Interviewer: The most distinctive feature of this site is a tyrosine on a target helix, with a second tyrosine right beside it. The target is an MpsC domain-containing protein from a Spirochaetaceae bacterium, annotated as part of a Na+-translocating membrane potential-generating system. The binder is an 86-residue helical minibinder.
Target sequence: MKNEVKKIAKIVDELLTYFLHHYNGASHVSVIPGSKGYTITMKFTGVSMTTTEFEKLKDRLVVRRQPELEDYYWQLAGEVEGSNEMGLVGMMCDSIEIERSGETIQLTLLRNG
Starting binder sequence: SRRRRRRIRSILELVLLLARKARRRLNHLPDPNSPTVRSLKRQLRDIEEPIKAFLDDDDDDDEDEARDLIQRALQLVKEVIEVLRQ

A model of the two together, with the target as the first chain:
Amino acid sequence: MKNEVKKIAKIVDELLTYFLHHYNGASHVSVIPGSKGYTITMKFTGVSMTTTEFEKLKDRLVVRRQPELEDYYWQLAGEVEGSNEMGLVGMMCDSIEIERSGETIQLTLLRNG
Amino acid sequence: SRRRRRRIRSILELVLLLARKARRRLNHLPDPNSPTVRSLKRQLRDIEEPIKAFLDDDDDDDEDEARDLIQRALQLVKEVIEVLRQ
Repeated sequence: MKNEVKKIAKIVDELLTYFLHHYNGASHVSVIPGSKGYTITMKFTGVSMTTTEFEKLKDRLVVRRQPELEDYYWQLAGEVEGSNEMGLVGMMCDSIEIERSGETIQLTLLRNG
Repeated sequence: SRRRRRRIRSILELVLLLARKARRRLNHLPDPNSPTVRSLKRQLRDIEEPIKAFLDDDDDDDEDEARDLIQRALQLVKEVIEVLRQ
């Protein structure tokens, strides 16, 4: 369970950096500790993307957790240019829900340490 | 099996992303053209090509090749992490 808080921070960093780099809206982040880990809820406004772009983002982000790859990724994370790396964020999480409503994206990520 | 093939391809896609991220991190070092860093960047580019070729070929299901590519790429990523720590 070493470095769990740092891993949560890296997940938030990568997602926040991605949306702030590509869009010009507000960002809202909630990190709630639970009995088994953390729930991260994020909301981004002003996200003008097509349905095709959203489906590609969802396909990249919603992947199966890969514990054996996690240590490689979090030691590389923090790069200023994090585009096209959503699969690496996604593989750190036990579940990922992403929803779009107009120009608002909402994510709910669960990581059970 | 079809399920196992999809899982291995999914892992290989992630490994490709790791290799690319490692190479970008090397480019942001203060001396990104030192002999050690140049060698790692070349080796990462060289391993990325067969990974991309494997993934682009929808018919390719050679598990031994995929596992070999994964292991070789992750070893390079580990070496990059060690360089970044210095």
What does the starting design do with those tyrosines?

Designer: They are the target's Tyr72 and Tyr73. The binder's Leu18, on helix 1, reaches both, while Leu74, Val77 and Ile81 on helix 3 cover Tyr72. Around them lies a greasy patch of target residues, including Leu69, Leu76, Leu88 and Met91, with charged residues at its rim. Both the structures and the effects discussed here come from a prediction model, not from measurement, and real binding may turn out differently.

Interviewer: The first trial makes two edits on helix 3 of the binder, K78R and R85H. How does it fare?

Designer: Predicted affinity stays about the same, so the best design so far is still the starting one. Lys78 only grazes the target's Tyr72, whereas Arg78 lies against it and adds a hydrogen bond. At the other position, Arg85 loses its hydrogen bond to the target's Gln75, and His85 makes only slight contact there. Perhaps the gain and the loss offset each other, but the paired trial can't prove it.

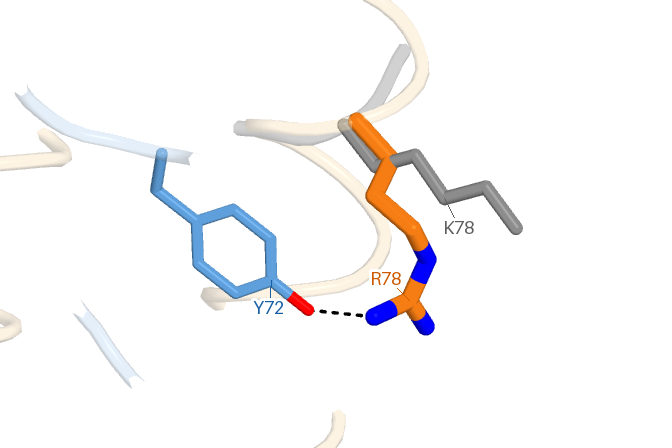
K78R in close-up, with the old side chain in gray, the new one in orange and the target's Tyr72 in blue. Here and below, any dashes link polar atoms that lie close in one sampled model; the description keeps to bonds found in a majority of the models.

Interviewer: The next trial has three edits: L14M on helix 1, with V77E and I81Y on helix 3.

Designer: Predicted affinity falls a long way, and the edits are dropped. Leu14 sits against the target's Gln66, Leu69, Gly87 and Met91; Val77 and Ile81 both cover Tyr72, and Ile81 also meets Gln75 and Leu76. The model can't place the new version with confidence, so it has no contacts to compare. A charged Glu77 facing an aromatic ring is a plausible problem, but the three edits can't be separated.

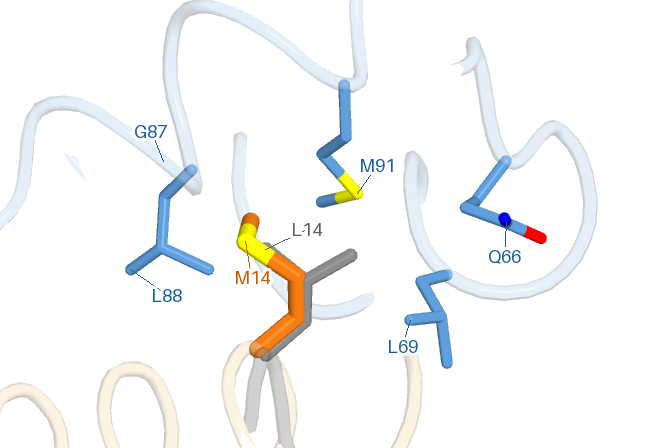
L14M laid onto the earlier design's pose, with the target's Gln66, Leu69, Gly87, Leu88 and Met91.

Interviewer: Now L17N on helix 1 and V77W on helix 3.

Designer: This pair is strongly disfavored by the calculation, and the starting design remains the one to beat. Leu17 touches the target's Leu88, and Val77 touches Tyr72. Again the binding pose is too uncertain to read. Asn17 puts a polar group where a greasy one was, and Trp77 is far bulkier than valine; either could hurt, and the trial doesn't say which does.

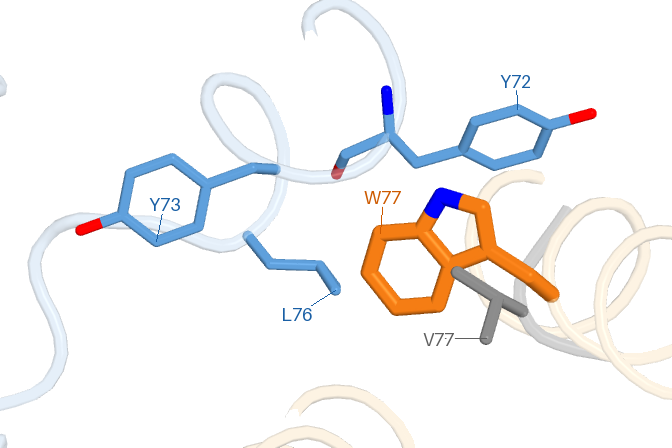
V77W laid onto the earlier design's pose, with the target's Tyr72, Tyr73 and Leu76.

Interviewer: V77I is a single edit at that same helix 3 position. What does one extra carbon do?

Designer: It is predicted to diminish binding, so Val77 stays. The contacts don't explain why. Ile77 keeps Tyr72 and adds the target's Leu76, and the binder's Leu18 gains Leu76 as well. On paper that is more contact, yet the prediction is worse. A longer list of contacts doesn't guarantee a better design.

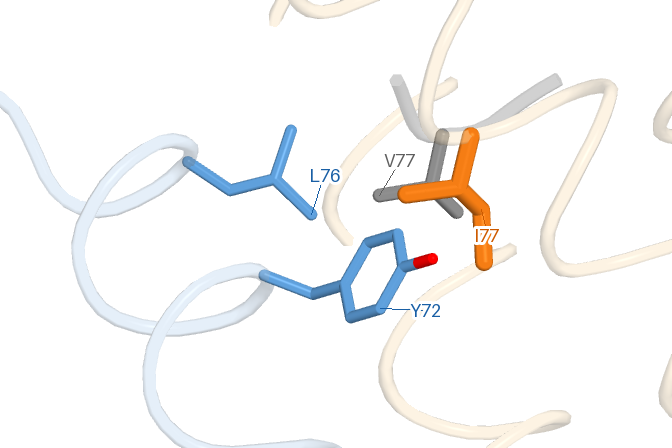
V77I in close-up, with the target's Tyr72 and Leu76.

Interviewer: Next come L18P on helix 1 and V80L and R85Y on helix 3.

Designer: By the model, this version is much less likely to bind, and it is set aside. Leu18 touches Leu69, Tyr72, Tyr73 and Leu88 on the target, Arg85 hydrogen-bonds to Gln75, and Val80 has only a light brush with Leu76. No reliable pose remains. Proline tends to disrupt a helix, which makes L18P a natural suspect, though not a proven one in a set of three.

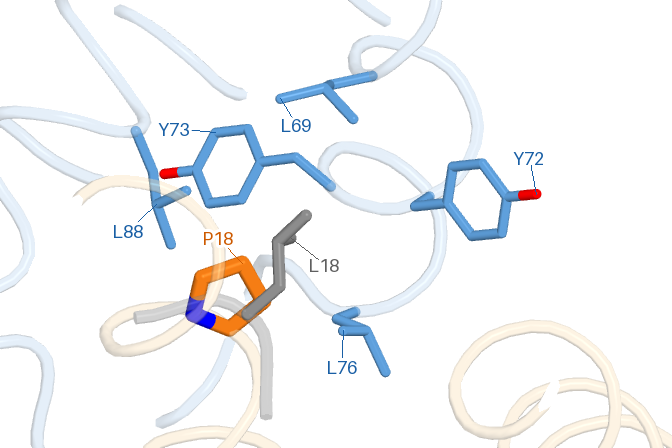
L18P laid onto the earlier design's pose, with the target's Leu69, Tyr72, Tyr73, Leu76 and Leu88.

Interviewer: R7W is a single edit near the start of helix 1.

Designer: Predicted affinity falls, and Arg7 is retained. Arg7 sits close to the target's Arg64, two positive charges side by side, so replacing it might look attractive. But Trp7 finds only a glancing contact with Gln66. The binder's Ile11 does pick up Leu69. A likely reading is that a large aromatic side chain gains too little here to be worthwhile.

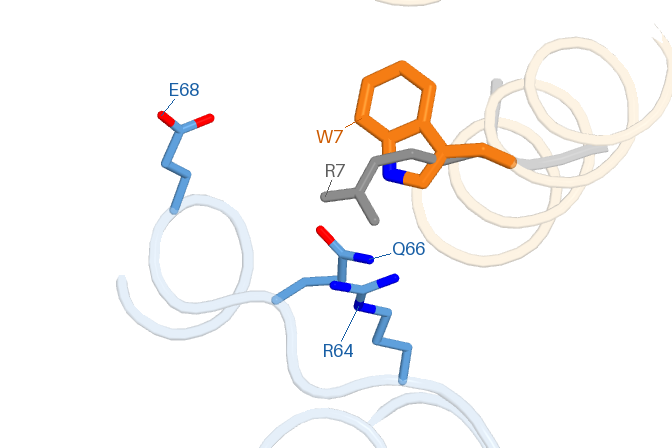
R7W in close-up, with the target's Arg64, Gln66 and Glu68.

Interviewer: Three helix 1 edits follow: I11F, L18Q and R24L.

Designer: The calculation disfavors them heavily, and none is kept. Leu18 is the well-buried one, against Leu69, both tyrosines and Leu88. Ile11 and Arg24 have only light contact with the target. The model loses confidence in the complex, leaving nothing to compare. Polar Gln18 in a greasy pocket probably fits poorly, but the other two edits may share the blame.

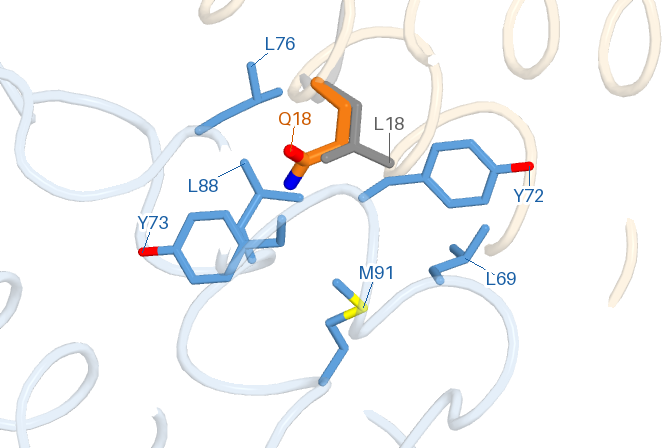
L18Q laid onto the earlier design's pose, with the target's Leu69, Tyr72, Tyr73, Leu76, Leu88 and Met91.

Interviewer: Then A22L on helix 1, with L74F and V77P on helix 3.

Designer: Predicted affinity drops sharply, and the starting design still leads. Ala22 rests on the target's Leu76, Leu74 on Leu69 and Tyr72, and Val77 on Tyr72. No trustworthy pose comes out. Proline within helix 3 could well be disruptive, and the two larger side chains might crowd the interface; the trial leaves those explanations tangled.

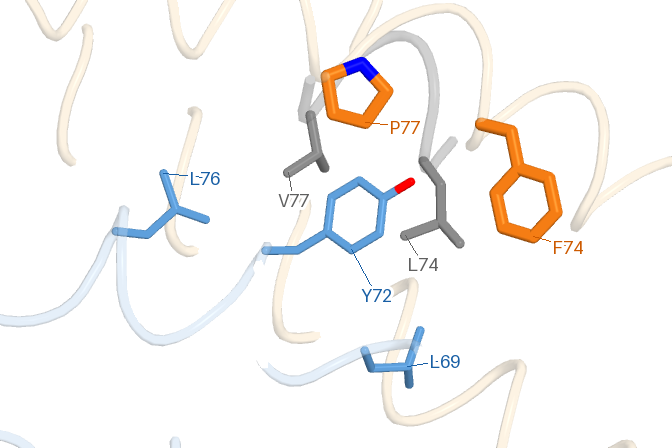
L74F and V77P laid onto the earlier design's pose, with the target's Leu69, Tyr72 and Leu76.

Interviewer: K21L is a lone edit in the middle of helix 1, swapping a charge for a greasy side chain.

Designer: It is predicted to boost binding, and the design with Leu21 becomes the best design so far. Lys21 forms salt bridges with the target's Glu14 and Glu85 while lying along Tyr73 and Leu76. Leu21 gives up both salt bridges, keeps Tyr73 and Leu76, and adds Leu88. The inference is that greasy contact is worth more than charge pairing at this spot.

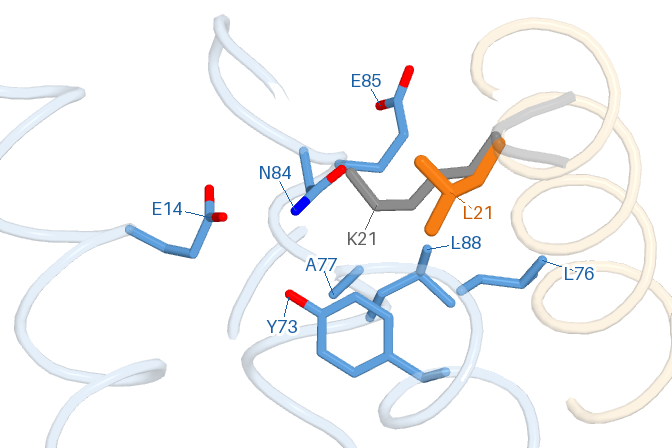
K21L in close-up, with the target's Glu14, Tyr73, Leu76, Ala77, Asn84, Glu85 and Leu88.

Interviewer: V15K runs the opposite way, putting a charge on helix 1 in place of a greasy residue.

Designer: By the model, the binder becomes far less likely to bind, so Val15 stays. Val15 sits on the target's Leu69; Lys15 hardly meets it. Nearby, Leu14 loses Gln66, Leu17 loses Gly87 and Arg25 loses Val80, though Arg25 gains a hydrogen bond to the backbone of Gln75. A charged side chain beside a leucine is probably a poor match.

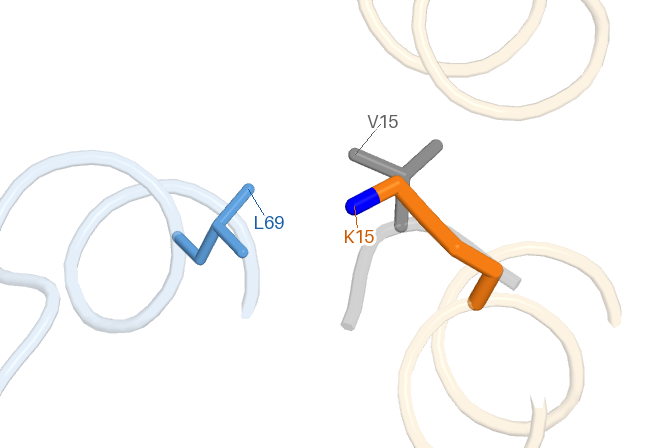
V15K in close-up, with the target's Leu69.

Interviewer: The next trial pairs R7Q on helix 1 with L74E on helix 3.

Designer: The pair is favored by the calculation, and both edits are carried forward. Gln7 removes the positive charge next to the target's Arg64, a plausible source of relief, though it touches that residue only lightly. Glu74 keeps Leu69 and Tyr72 but comes close to Glu68, which has the same charge, so the contacts don't show why it should help. The two edits share the credit.

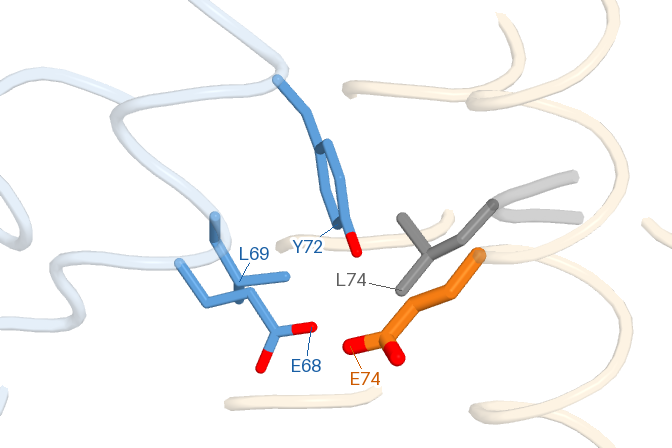
L74E in close-up, with the target's Glu68, Leu69 and Tyr72.

Interviewer: R85K, near the end of helix 3, keeps the positive charge and changes the side chain's shape.

Designer: Predicted affinity falls, and Arg85 is kept. Arg85 hydrogen-bonds to the target's Gln75, while Lys85 only skims it. Losing that bond is the likely cost: the charge is the same, but the contact is not.

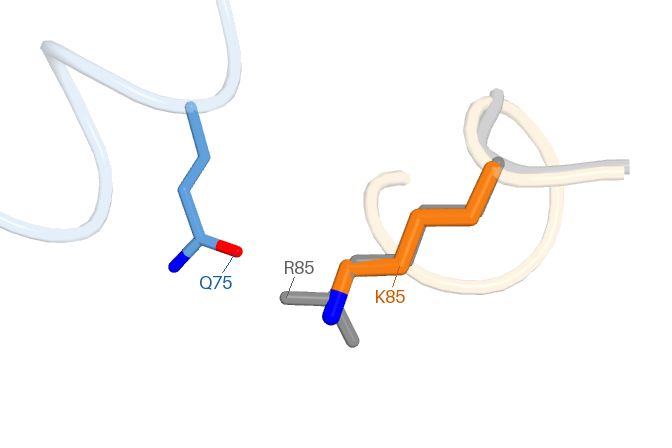
R85K in close-up, with the target's Gln75.

Interviewer: Three helix 1 edits come together now: L17V, R24H and R25Q.

Designer: They are predicted to diminish binding, and the best design so far doesn't change. In that design Leu17 meets Glu85, Gly87 and Leu88, and Arg24 pairs with Glu85 and bonds to the backbone of Asn84. Val17 and His24 hold no lasting contact. Gln25 keeps Arg25's hydrogen bond to the backbone of Leu76 but loses the broader contact with Leu76 and Val80. The binder's Arg6 gains a salt bridge to Asp59, evidently not enough to compensate. Shorter side chains that reach less of the target may be the cause.

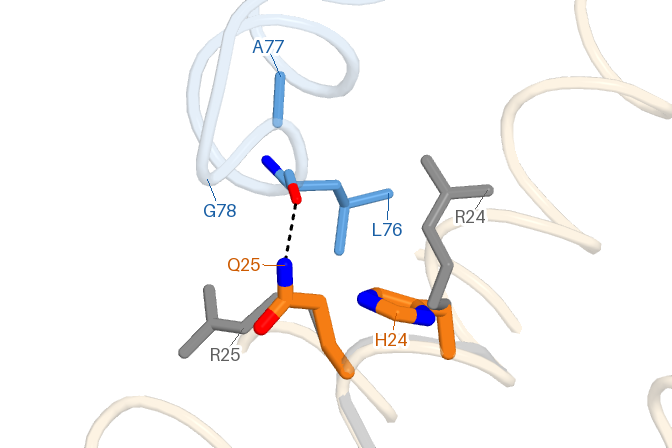
R25Q and R24H, with the old binder laid onto the new pose, and the target's Leu76, Ala77 and Gly78.

Interviewer: K78Y returns to helix 3 and would set a tyrosine near the target's own.

Designer: The calculation disfavors it, and Lys78 stays. Lys78 lies against Tyr72 in the best design so far; Tyr78 has only a faint contact. On helix 1, Leu14 loses Leu88, Leu21 loses Ala77 and Arg24 loses its bond to Asn84. An aromatic side chain doesn't automatically stack on an aromatic neighbor.

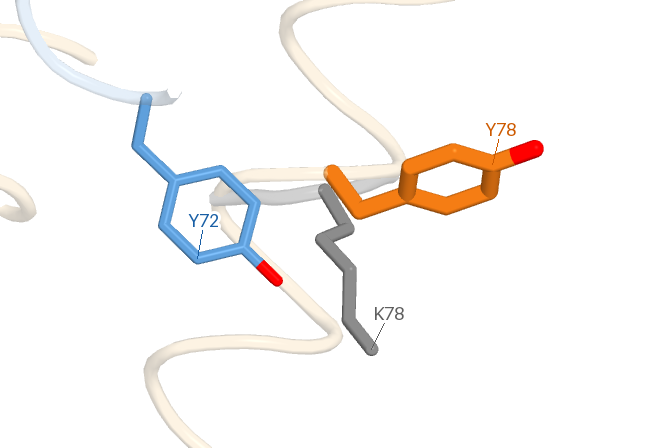
K78Y in close-up, with the target's Tyr72.

Interviewer: R25M is a single edit on helix 1, removing a charge.

Designer: Predicted affinity falls a long way, so Arg25 remains. Arg25 hydrogen-bonds to the backbone of Leu76 and covers Leu76 and Val80. Met25 can't make that bond with its side chain and has only slight contact with Leu76. Leu14 and Leu17 also lose Leu88. Arg6 again pairs with Asp59, and again that doesn't rescue the design. The lost hydrogen bond is the likeliest reason.

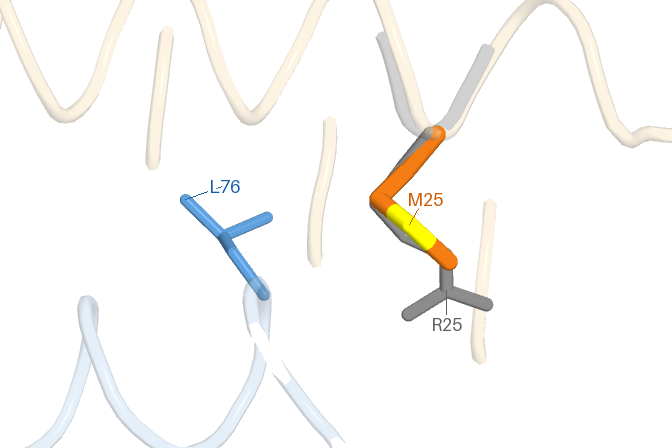
R25M, with the old binder laid onto the new pose, and the target's Leu76.

Interviewer: Next, S10A, I11T and L17I, all on helix 1.

Designer: Predicted affinity rises, and all three edits are carried forward. Ala10 settles against the target's Val63, which Ser10 only grazes. Thr11 hydrogen-bonds to Gln66, where Ile11 had light contact. Ile17 gives up Leu88 but gains Tyr73, keeping Glu85 and Gly87. Arg6 pairs with Asp59 here too, while Arg24 loses its bonds to Asn84 and Glu85. Better-matched side chains along the helix may explain the gain, but no single edit can claim it.

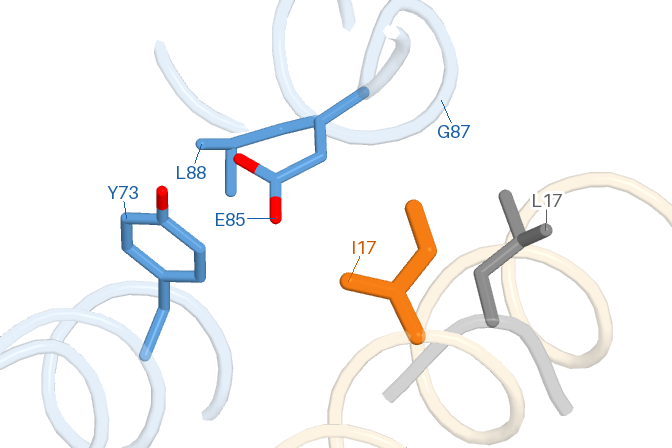
L17I in close-up, with the target's Tyr73, Glu85, Gly87 and Leu88.

Interviewer: Which design ends up best overall?

Designer: That last one. It carries R7Q, S10A, I11T, L17I, K21L and L74E, and its predicted affinity is far above that of the starting design.
Final binder sequence: SRRRRRQIRATLELVLILARLARRRLNHLPDPNSPTVRSLKRQLRDIEEPIKAFLDDDDDDDEDEARDLIQRAEQLVKEVIEVLRQ

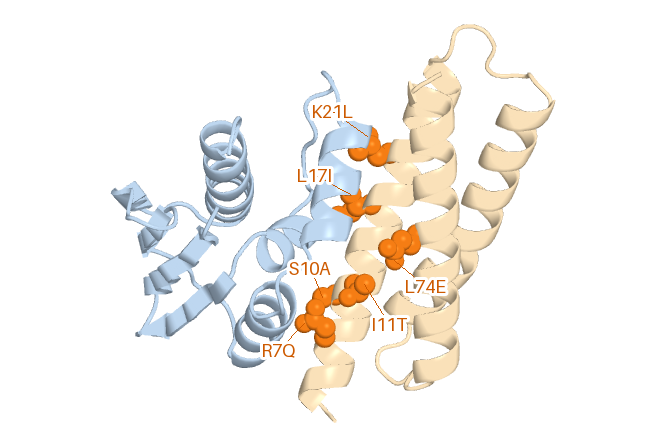
The whole final complex, with the target in pale blue, the binder in pale orange and the side chains that differ from the start as orange spheres.

Interviewer: What does this target want from a binder?

Designer: The predictions favor a greasy stripe on helix 1. Leu14, Val15, Ile17, Leu18, Leu21 and Ala22 cover Leu69, Tyr73, Leu76 and their neighbors. The clearest evidence is from single edits: leucine beats lysine at 21, and lysine is very poor at 15. Polar residues or proline at 17 and 18 appear only in failing combinations, so caution there is sensible but less certain.

On helix 3, Val77 and Ile81 sit on Tyr72. At 77, even isoleucine is predicted to be worse, so valine is the safe choice. Lys78 suits its place better than tyrosine, and arginine there is unresolved.

Polar contacts matter at the edges. Arg25 should keep its bond to the backbone of Leu76, and Arg85 its bond to Gln75; lysine can't replace the latter. Near Arg64, tryptophan at position 7 is disfavored, while glutamine is favored only alongside Glu74. What to avoid is a charge buried against Leu69, the loss of those arginine bonds, and trust in contact counts alone.